The target is an ImmA/IrrE family metallo-endopeptidase from Microbacteriaceae.

Target sequence: MATSTNARPRGEQPPAAPRKRSPRQAALDVLEKYWANDDGKVNFPVDPVAIAQSMGTTVLEAKLDEDVSGLLVKEPADTSATIYLNVGDSERRQRFTCAHELGHLSRRGAARGERIGYVDSRDLESRTGKNPEEVWANQFAAELLMPAAAVRAIWAQGESAAHLARVFGVSQAAVNVRLGTLGLA

Starting minibinder sequence: MEKEIELKEGGNIAILKKLSPNKIKIKLKVGGKEQSFELSVNAEEKEKLKRHLPIIFEAFIDKVSSR

The predicted pose of the binder on its target:
């Protein structure tokens, strides 16, 4: 008995509607498709700009005001999105911002006809927890840059948070948050 | 200094200006806040940025309104 593709989503069933993916599963899908080697290995640090480019997404640097980290834009006629990164941000900040924008793309999809417009600001409360879409995108970025399995494996070897920060190309503060959310420290 | 596009919505304004053949500046005044956006672009990127301006403008308006 063949499982038919439904016109109406029955998205909680396998194969499920992509819209309900966790940030972790979405990040793993992106890593597998656009970053992992043919044998499934993930090299670190993960390069979110390279991933964006492999997805067909344009990444541009712009001089933005201090409170704006980046923009994600797609008009309905475009086949791909554009990410604008603040040239004034550190490389590590730009990498996280790019991963965050990929989270928005992954959550929504970049389908033909889709219009996307996001502004990322350094308003800490706006970034850290009130908007579910922003929370999802932040979780996606953490999973993309610091995959749970890799964090657990390296941490189990007794390595320092500073070492993990170098491996993943993120700040030590980001590693400390990640260790906490994974229940490791 | 030549203004190429001006968008207005309520009390909000977005202006795109050509600074030089390969440099664009966008100024936004949204909710009493000014923002600027400056980058070097080729001709193709410039046309794309012009099409992006309304989307960028709306995204800033939405951001301010949802605060």

All structures and binding effects described here are predicted by computation, and none has been measured.

Methionine in place of Phe37, threonine in place of Ile55 and leucine in place of Ile56 give what is likely a far poorer binder than the starting design, which remains the reference. In the reference, strand residue Phe37 lies against the target's Leu64 and Leu71. On the binder's helix, Ile55 meets the target's Val73, Glu75 and Arg115, and Ile56 meets Leu71 and Val73. The variant cannot be placed reliably on the target, and the loss cannot be assigned to any single substitution.

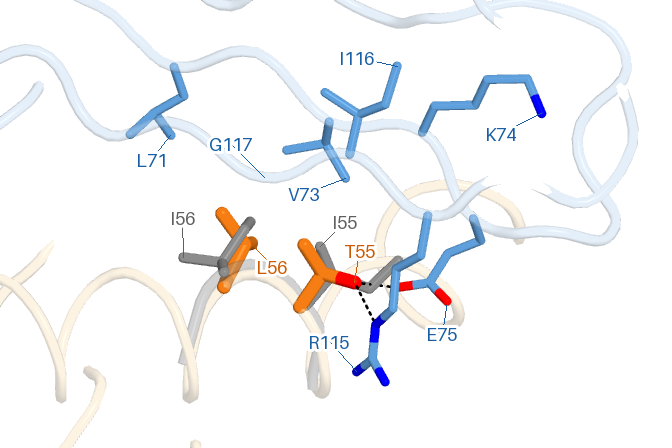
Threonine in place of Ile55 and leucine in place of Ile56 near the target's Leu71, Val73, Glu75 and Arg115, with old side chains gray, new ones orange and target residues blue. In every panel, a dashed line is a polar contact in that particular model; a bond that most other predictions lack is treated as absent in the text.

The predicted affinity conferred by isoleucine in place of Val41 trails that of the reference. Neither side chain makes a lasting contact with the target from this binder loop. Elsewhere, the binder's Arg51 gains a salt bridge to the target's Asp78, and its Val64 reaches the target's Leu124, but these gains do not explain a decline.

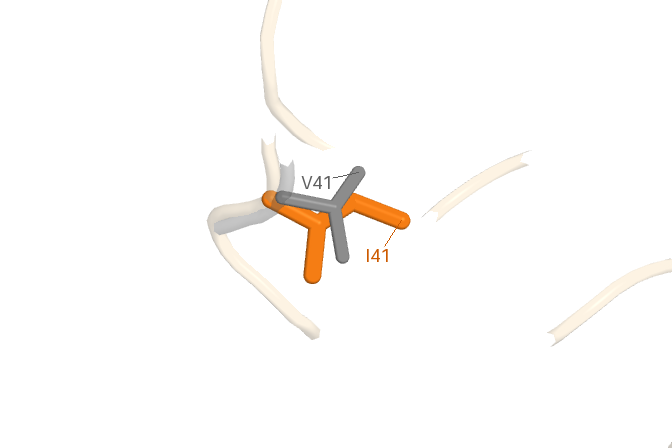
Isoleucine in place of Val41, with no target residue near enough to be drawn.

With methionine in place of Lys63, the modelled interaction suffers. The lysine, on the binder's helix, donates a hydrogen bond to the backbone of the target's Val119. Methionine cannot do so and instead rests against Val119 and Leu124. In this setting, the nonpolar contact apparently fails to repay the lost bond.

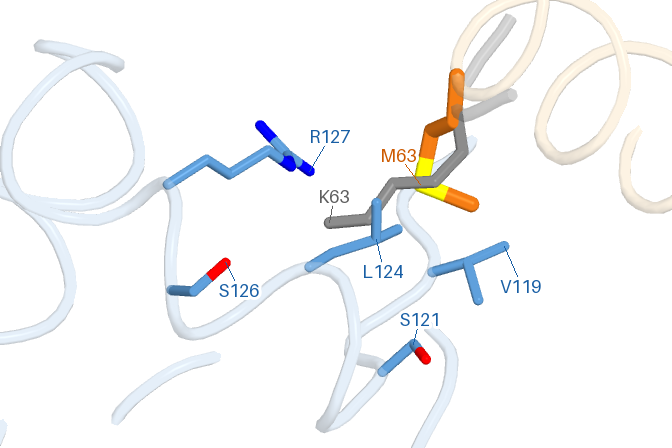
Methionine in place of Lys63 near the target's Val119, Leu124 and Arg127.

In the variant with isoleucine in place of Val41, leucine in place of Ile56 and methionine in place of Lys63, predicted recognition of the target is far poorer than in the reference. The binder's Ile41 has no steady partner, its Leu56 keeps the target's Leu71 and Val73, and its Met63 touches Val119 without the hydrogen bond. The binder's Gln35 and Glu38 gain contact with the target's Val68 and Lys63, respectively, while its Phe60 loses Leu71. Two of these substitutions are already unfavorable singly, so the part played by Leu56 is unresolved.

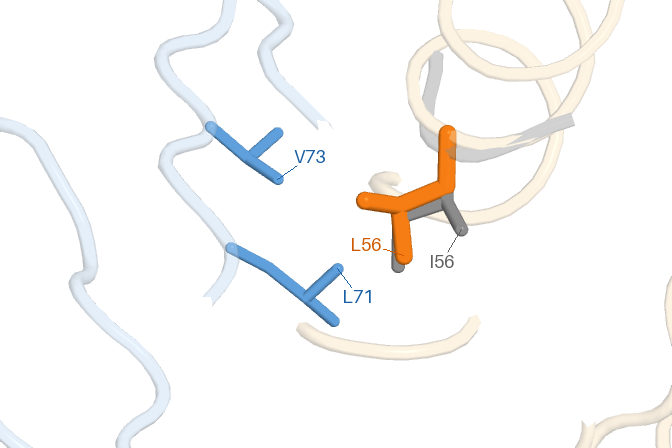
Leucine in place of Ile56 beside the target's Leu71 and Val73.

Aspartate in place of Phe37, lysine in place of Glu38 and leucine in place of Arg67 are expected to make a much worse binder. No dependable complex emerges. In the reference, the binder's Glu38 pairs backbone to backbone with the target's Lys63, and its terminal Arg67 only grazes the target's Asp123. Aspartate would put a charge against the target's Leu64 and Leu71, and lysine would bring like charges together. Either could be costly, though neither is tested alone.

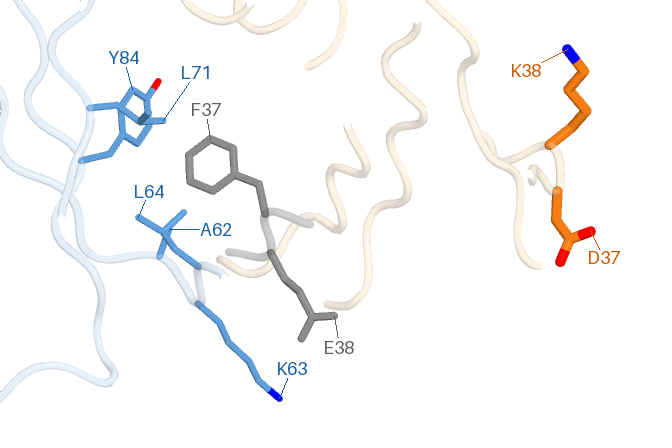
Aspartate in place of Phe37 and lysine in place of Glu38, laid onto the reference pose near the target's Lys63, Leu64 and Leu71.

Lysine in place of Ile55 likely yields a far poorer binder, for which no binding position can be trusted. The isoleucine covers the target's Val73 and lies against Glu75 and Arg115. Although lysine might pair with Glu75, it would also bring a positive charge near Arg115 and remove a branched hydrophobic group from Val73. The result suggests that this site favors nonpolar packing despite its charged rim.

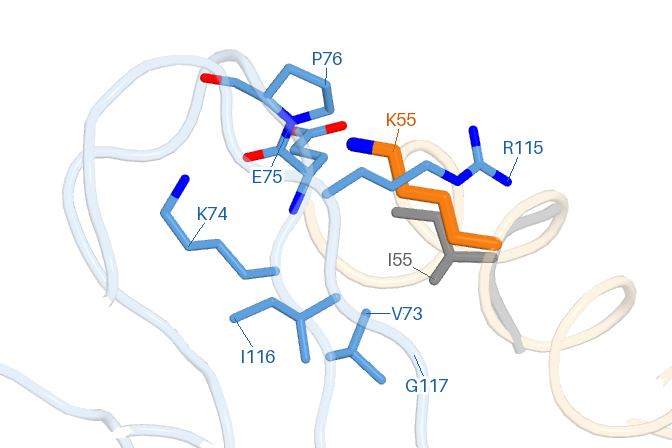
Lysine in place of Ile55, laid onto the reference pose near the target's Val73, Glu75 and Arg115.

The computed affinity conferred by valine in place of Leu49, isoleucine in place of Arg51 and tyrosine in place of Phe60 falls far below that of the reference. The original helix residues all engage the target: Leu49 at Tyr84, Arg51 through a salt bridge to Glu75, and Phe60 at Val68, Leu71 and Val119. Valine has less reach, isoleucine cannot form the bridge, and tyrosine adds a hydroxyl. With the variant's placement uncertain, their effects cannot be separated.

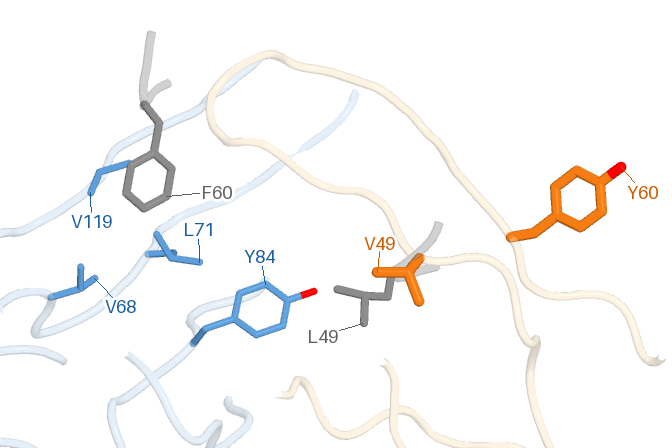
Tyrosine in place of Phe60 and valine in place of Leu49, laid onto the reference pose near the target's Val68, Leu71, Tyr84 and Val119.

With lysine in place of Glu34, tyrosine in place of Arg51 and aspartate in place of Ala59, the predicted interaction suffers greatly. Again the model settles on no reliable arrangement. The binder's Glu34 only brushes the target's Asp65, whereas its Arg51 supplies the bridge to Glu75 and its Ala59 fits against Gly117. A glycine allows a helix to approach closely, so a larger, charged aspartate may be hard to accommodate opposite it, though the lost bridge could matter as much.

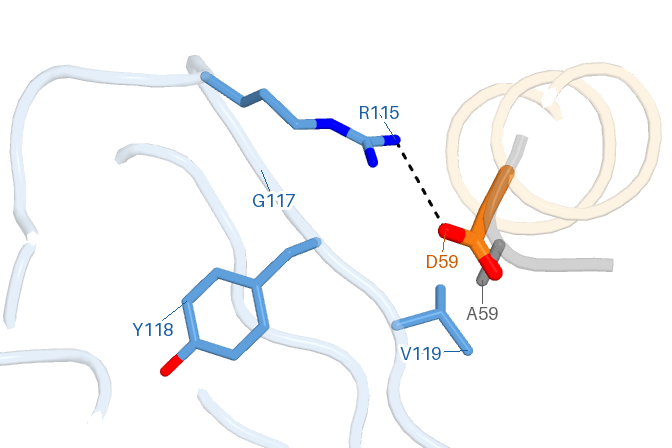
Aspartate in place of Ala59 near the target's Gly117, Tyr118 and Val119.

In the variant with aspartate in place of Glu38, modelled recognition is poorer than in the reference. The binder's strand keeps its backbone hydrogen bond to the target's Lys63, so the contacts offer no explanation. Aspartate is generally less suited to strands than glutamate, which may contribute.

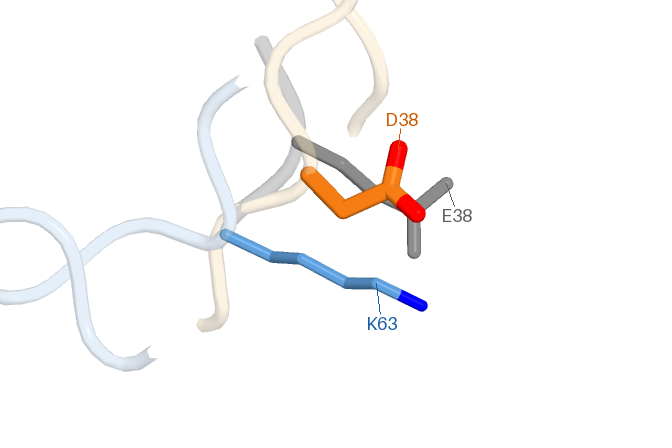
Aspartate in place of Glu38 beside the target's Lys63.

Tryptophan in place of Glu58 makes for a better predicted binder, and this variant becomes the reference. The glutamate, on the binder's helix, scarcely reaches the target's Arg115. Tryptophan instead lies against Arg8 and Pro9 near the target's N-terminus, and the binder's Asp62 gains a salt bridge to Arg8. A broad indole ring suits both proline and arginine side chains, and this added surface plausibly outweighs a hydrogen bond lost between the binder's Ser36 and the target's Asp65.

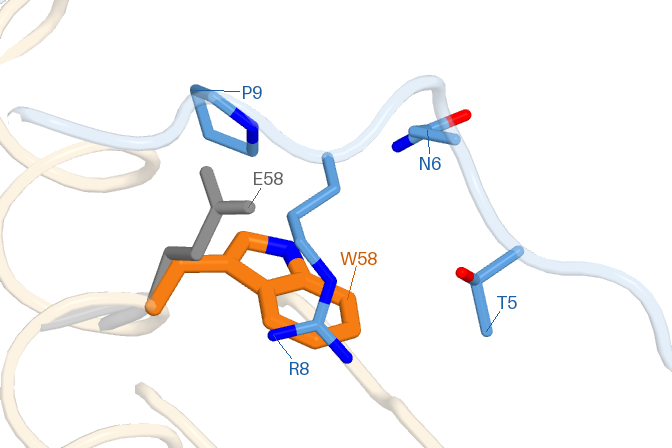
Tryptophan in place of Glu58 near the target's Arg8 and Pro9, with the earlier binder laid onto the new pose.

Tyrosine in place of Phe37 likely produces a far poorer binder than the new reference. The ring still meets the target's Leu64 and Leu71, and the binder's Ala59 gains contact with Tyr118. However, the binder's Ile56 and Phe60 both lose Leu71, and its Trp58 loses Arg8. The added hydroxyl seems to fit badly in this hydrophobic cluster, disturbing the neighboring helix.

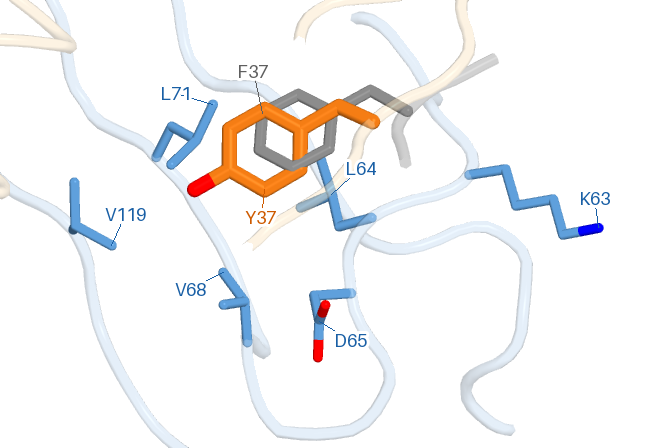
Tyrosine in place of Phe37 among the target's Leu64, Val68 and Leu71.

The expected affinity conferred by glutamine in place of Glu34 is lower than that of the reference. Either residue makes only glancing contact with the target's Asp65. The binder's Trp58 and Asp62 lose their hold on the target's Arg8 and Pro9 segment, which could account for the decline, although it is unclear why this distant strand substitution should release them.

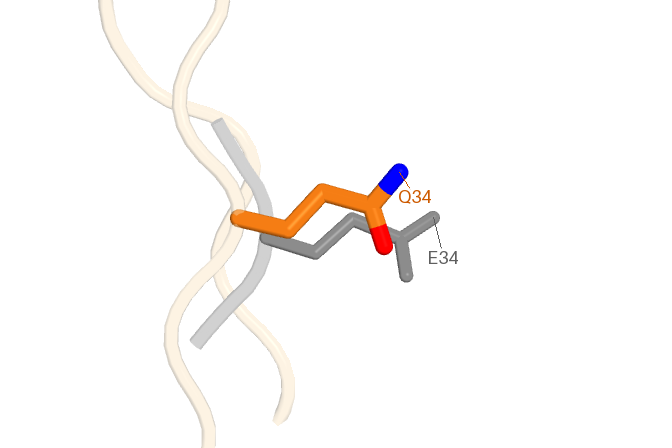
Glutamine in place of Glu34, with no target residue within drawing range.

With asparagine in place of Glu9, aspartate in place of Glu45 and glutamate in place of Asp62, the computed interaction suffers severely. Binder position 9 stays clear of the target, and position 45 remains at the fringe of the target's Leu60. Glu62 keeps the charge of aspartate but not its bridge to the target's Arg8. The binder's Trp58 leaves Arg8 and Pro9 for Arg115, and its Ile56 loses Val73. The binder's Ser36 regains its bond to Asp65 and its Phe37 reaches Ala62, evidently without compensating. Position 62 is a plausible cause but is not isolated.

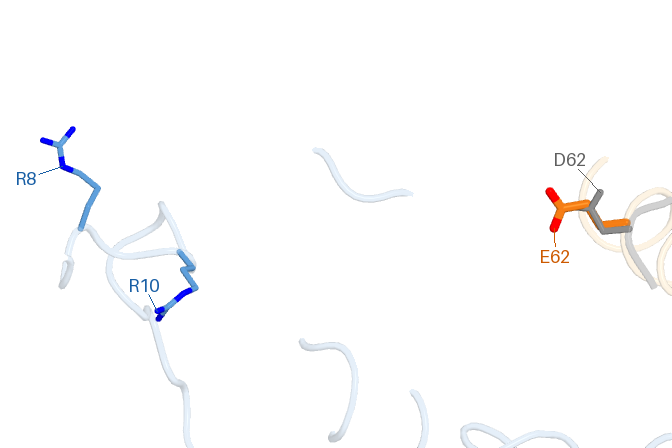
Glutamate in place of Asp62 near the target's Arg8 and Arg10.

In the variant with glutamate in place of Ser40, predicted recognition is weaker than in the reference. Neither residue engages the target steadily from this strand position, and the contacts leave the result unexplained.

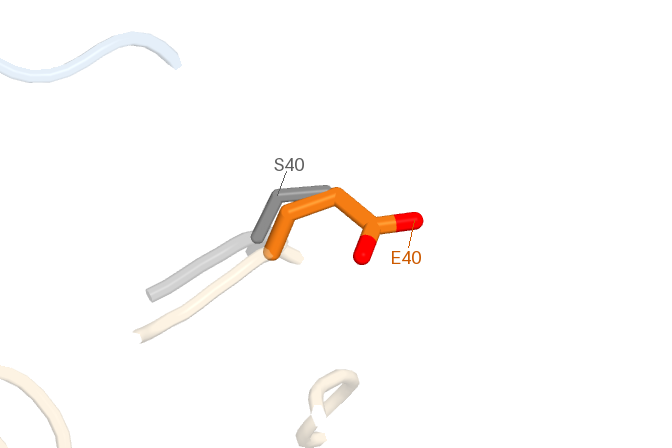
Glutamate in place of Ser40, with no target residue close enough to show.

Threonine in place of Ile55, here on its own, is predicted to make a much worse binder. Threonine still touches the target's Val73 and forms hydrogen bonds with Glu75 and Arg115, but the binder shifts. Its Arg51 and His52 leave the target's Glu75 for Asp78, breaking the original salt bridge. Together with the lysine result, this suggests that isoleucine's nonpolar bulk seats the helix in a way that polar groups do not.

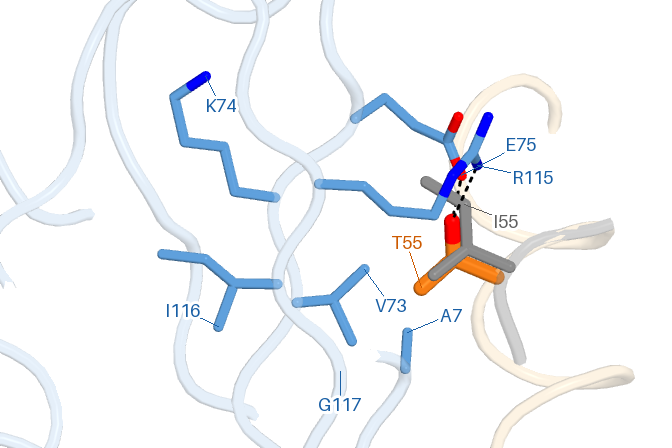
Threonine in place of Ile55 near the target's Val73, Glu75 and Arg115.

Methionine in place of Phe37, tyrosine in place of Phe60 and methionine in place of Lys63 together give what is likely a better binder, and all three are carried forward with Trp58. The binder's Met37 keeps the target's Leu64 and exchanges Leu71 for Ala62 and Tyr84, while its Leu39 gains Leu60. Tyr60 retains only the target's Val119, which Met63 also touches, replacing the lysine's hydrogen bond. The binder's Gln35 loses its bond to the target's Asp67, its Ile56 loses Val73, and its Asp62 loses Arg8. Flexible methionine may let the hydrophobic cluster settle differently, but no substitution can take the credit. Each appears in an earlier unfavorable variant, and Met63 is unfavorable alone in the starting design, so the benefit seems to depend on context.

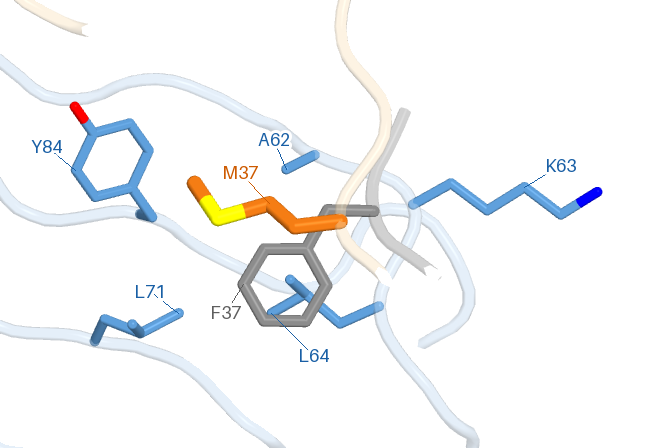
Methionine in place of Phe37 near the target's Ala62, Leu64, Leu71 and Tyr84.

This last variant is the best overall, with a confidently modelled interface and far better predicted binding than the starting design.

Final sequence: MEKEIELKEGGNIAILKKLSPNKIKIKLKVGGKEQSMELSVNAEEKEKLKRHLPIIFWAYIDMVSSR

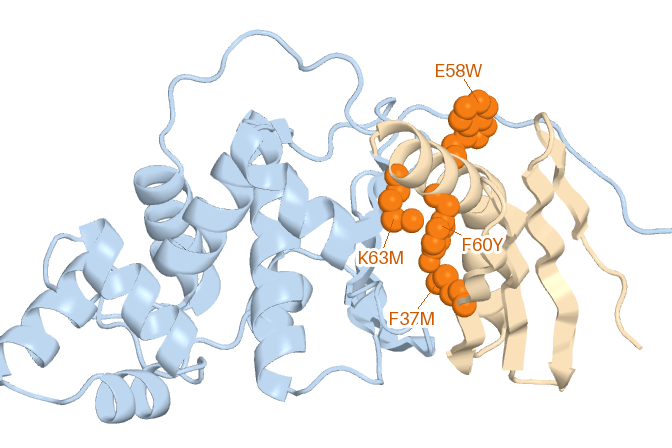
The final complex, with the target pale blue, the binder pale orange and side chains that differ from the start as orange spheres.

For this target, the predictions favor a binder that lays a strand along its edge and a helix across the adjoining face. On the strand, the backbones of Ser36 and Glu38 bond to the target's Asp65 and Lys63, with glutamate preferred to aspartate at 38. Positions 37 and 39 supply nonpolar side chains for the target's Leu60, Ala62, Leu64 and Tyr84. Phenylalanine or, in the final combination, methionine serves at 37, whereas tyrosine is disfavored.

On the helix, the favored designs keep Leu49 and His52 at the target's Tyr84, Arg51 bridged to Glu75, Ile55 over Val73, Ile56 at Leu71 and a small Ala59 opposite Gly117. Tyr60 and Met63 cover the target's Val119, but are supported only in combination with Met37. Tryptophan is favored at 58, although its contact with the target's N-terminal segment comes and goes and is not a steady feature of the final model. The predictions argue against polar or charged residues at 55, and more tentatively against aspartate at 37 or 59 and the loss of Arg51. Even substitutions at 34, 40 and 41, with little or no target contact, cannot be assumed harmless.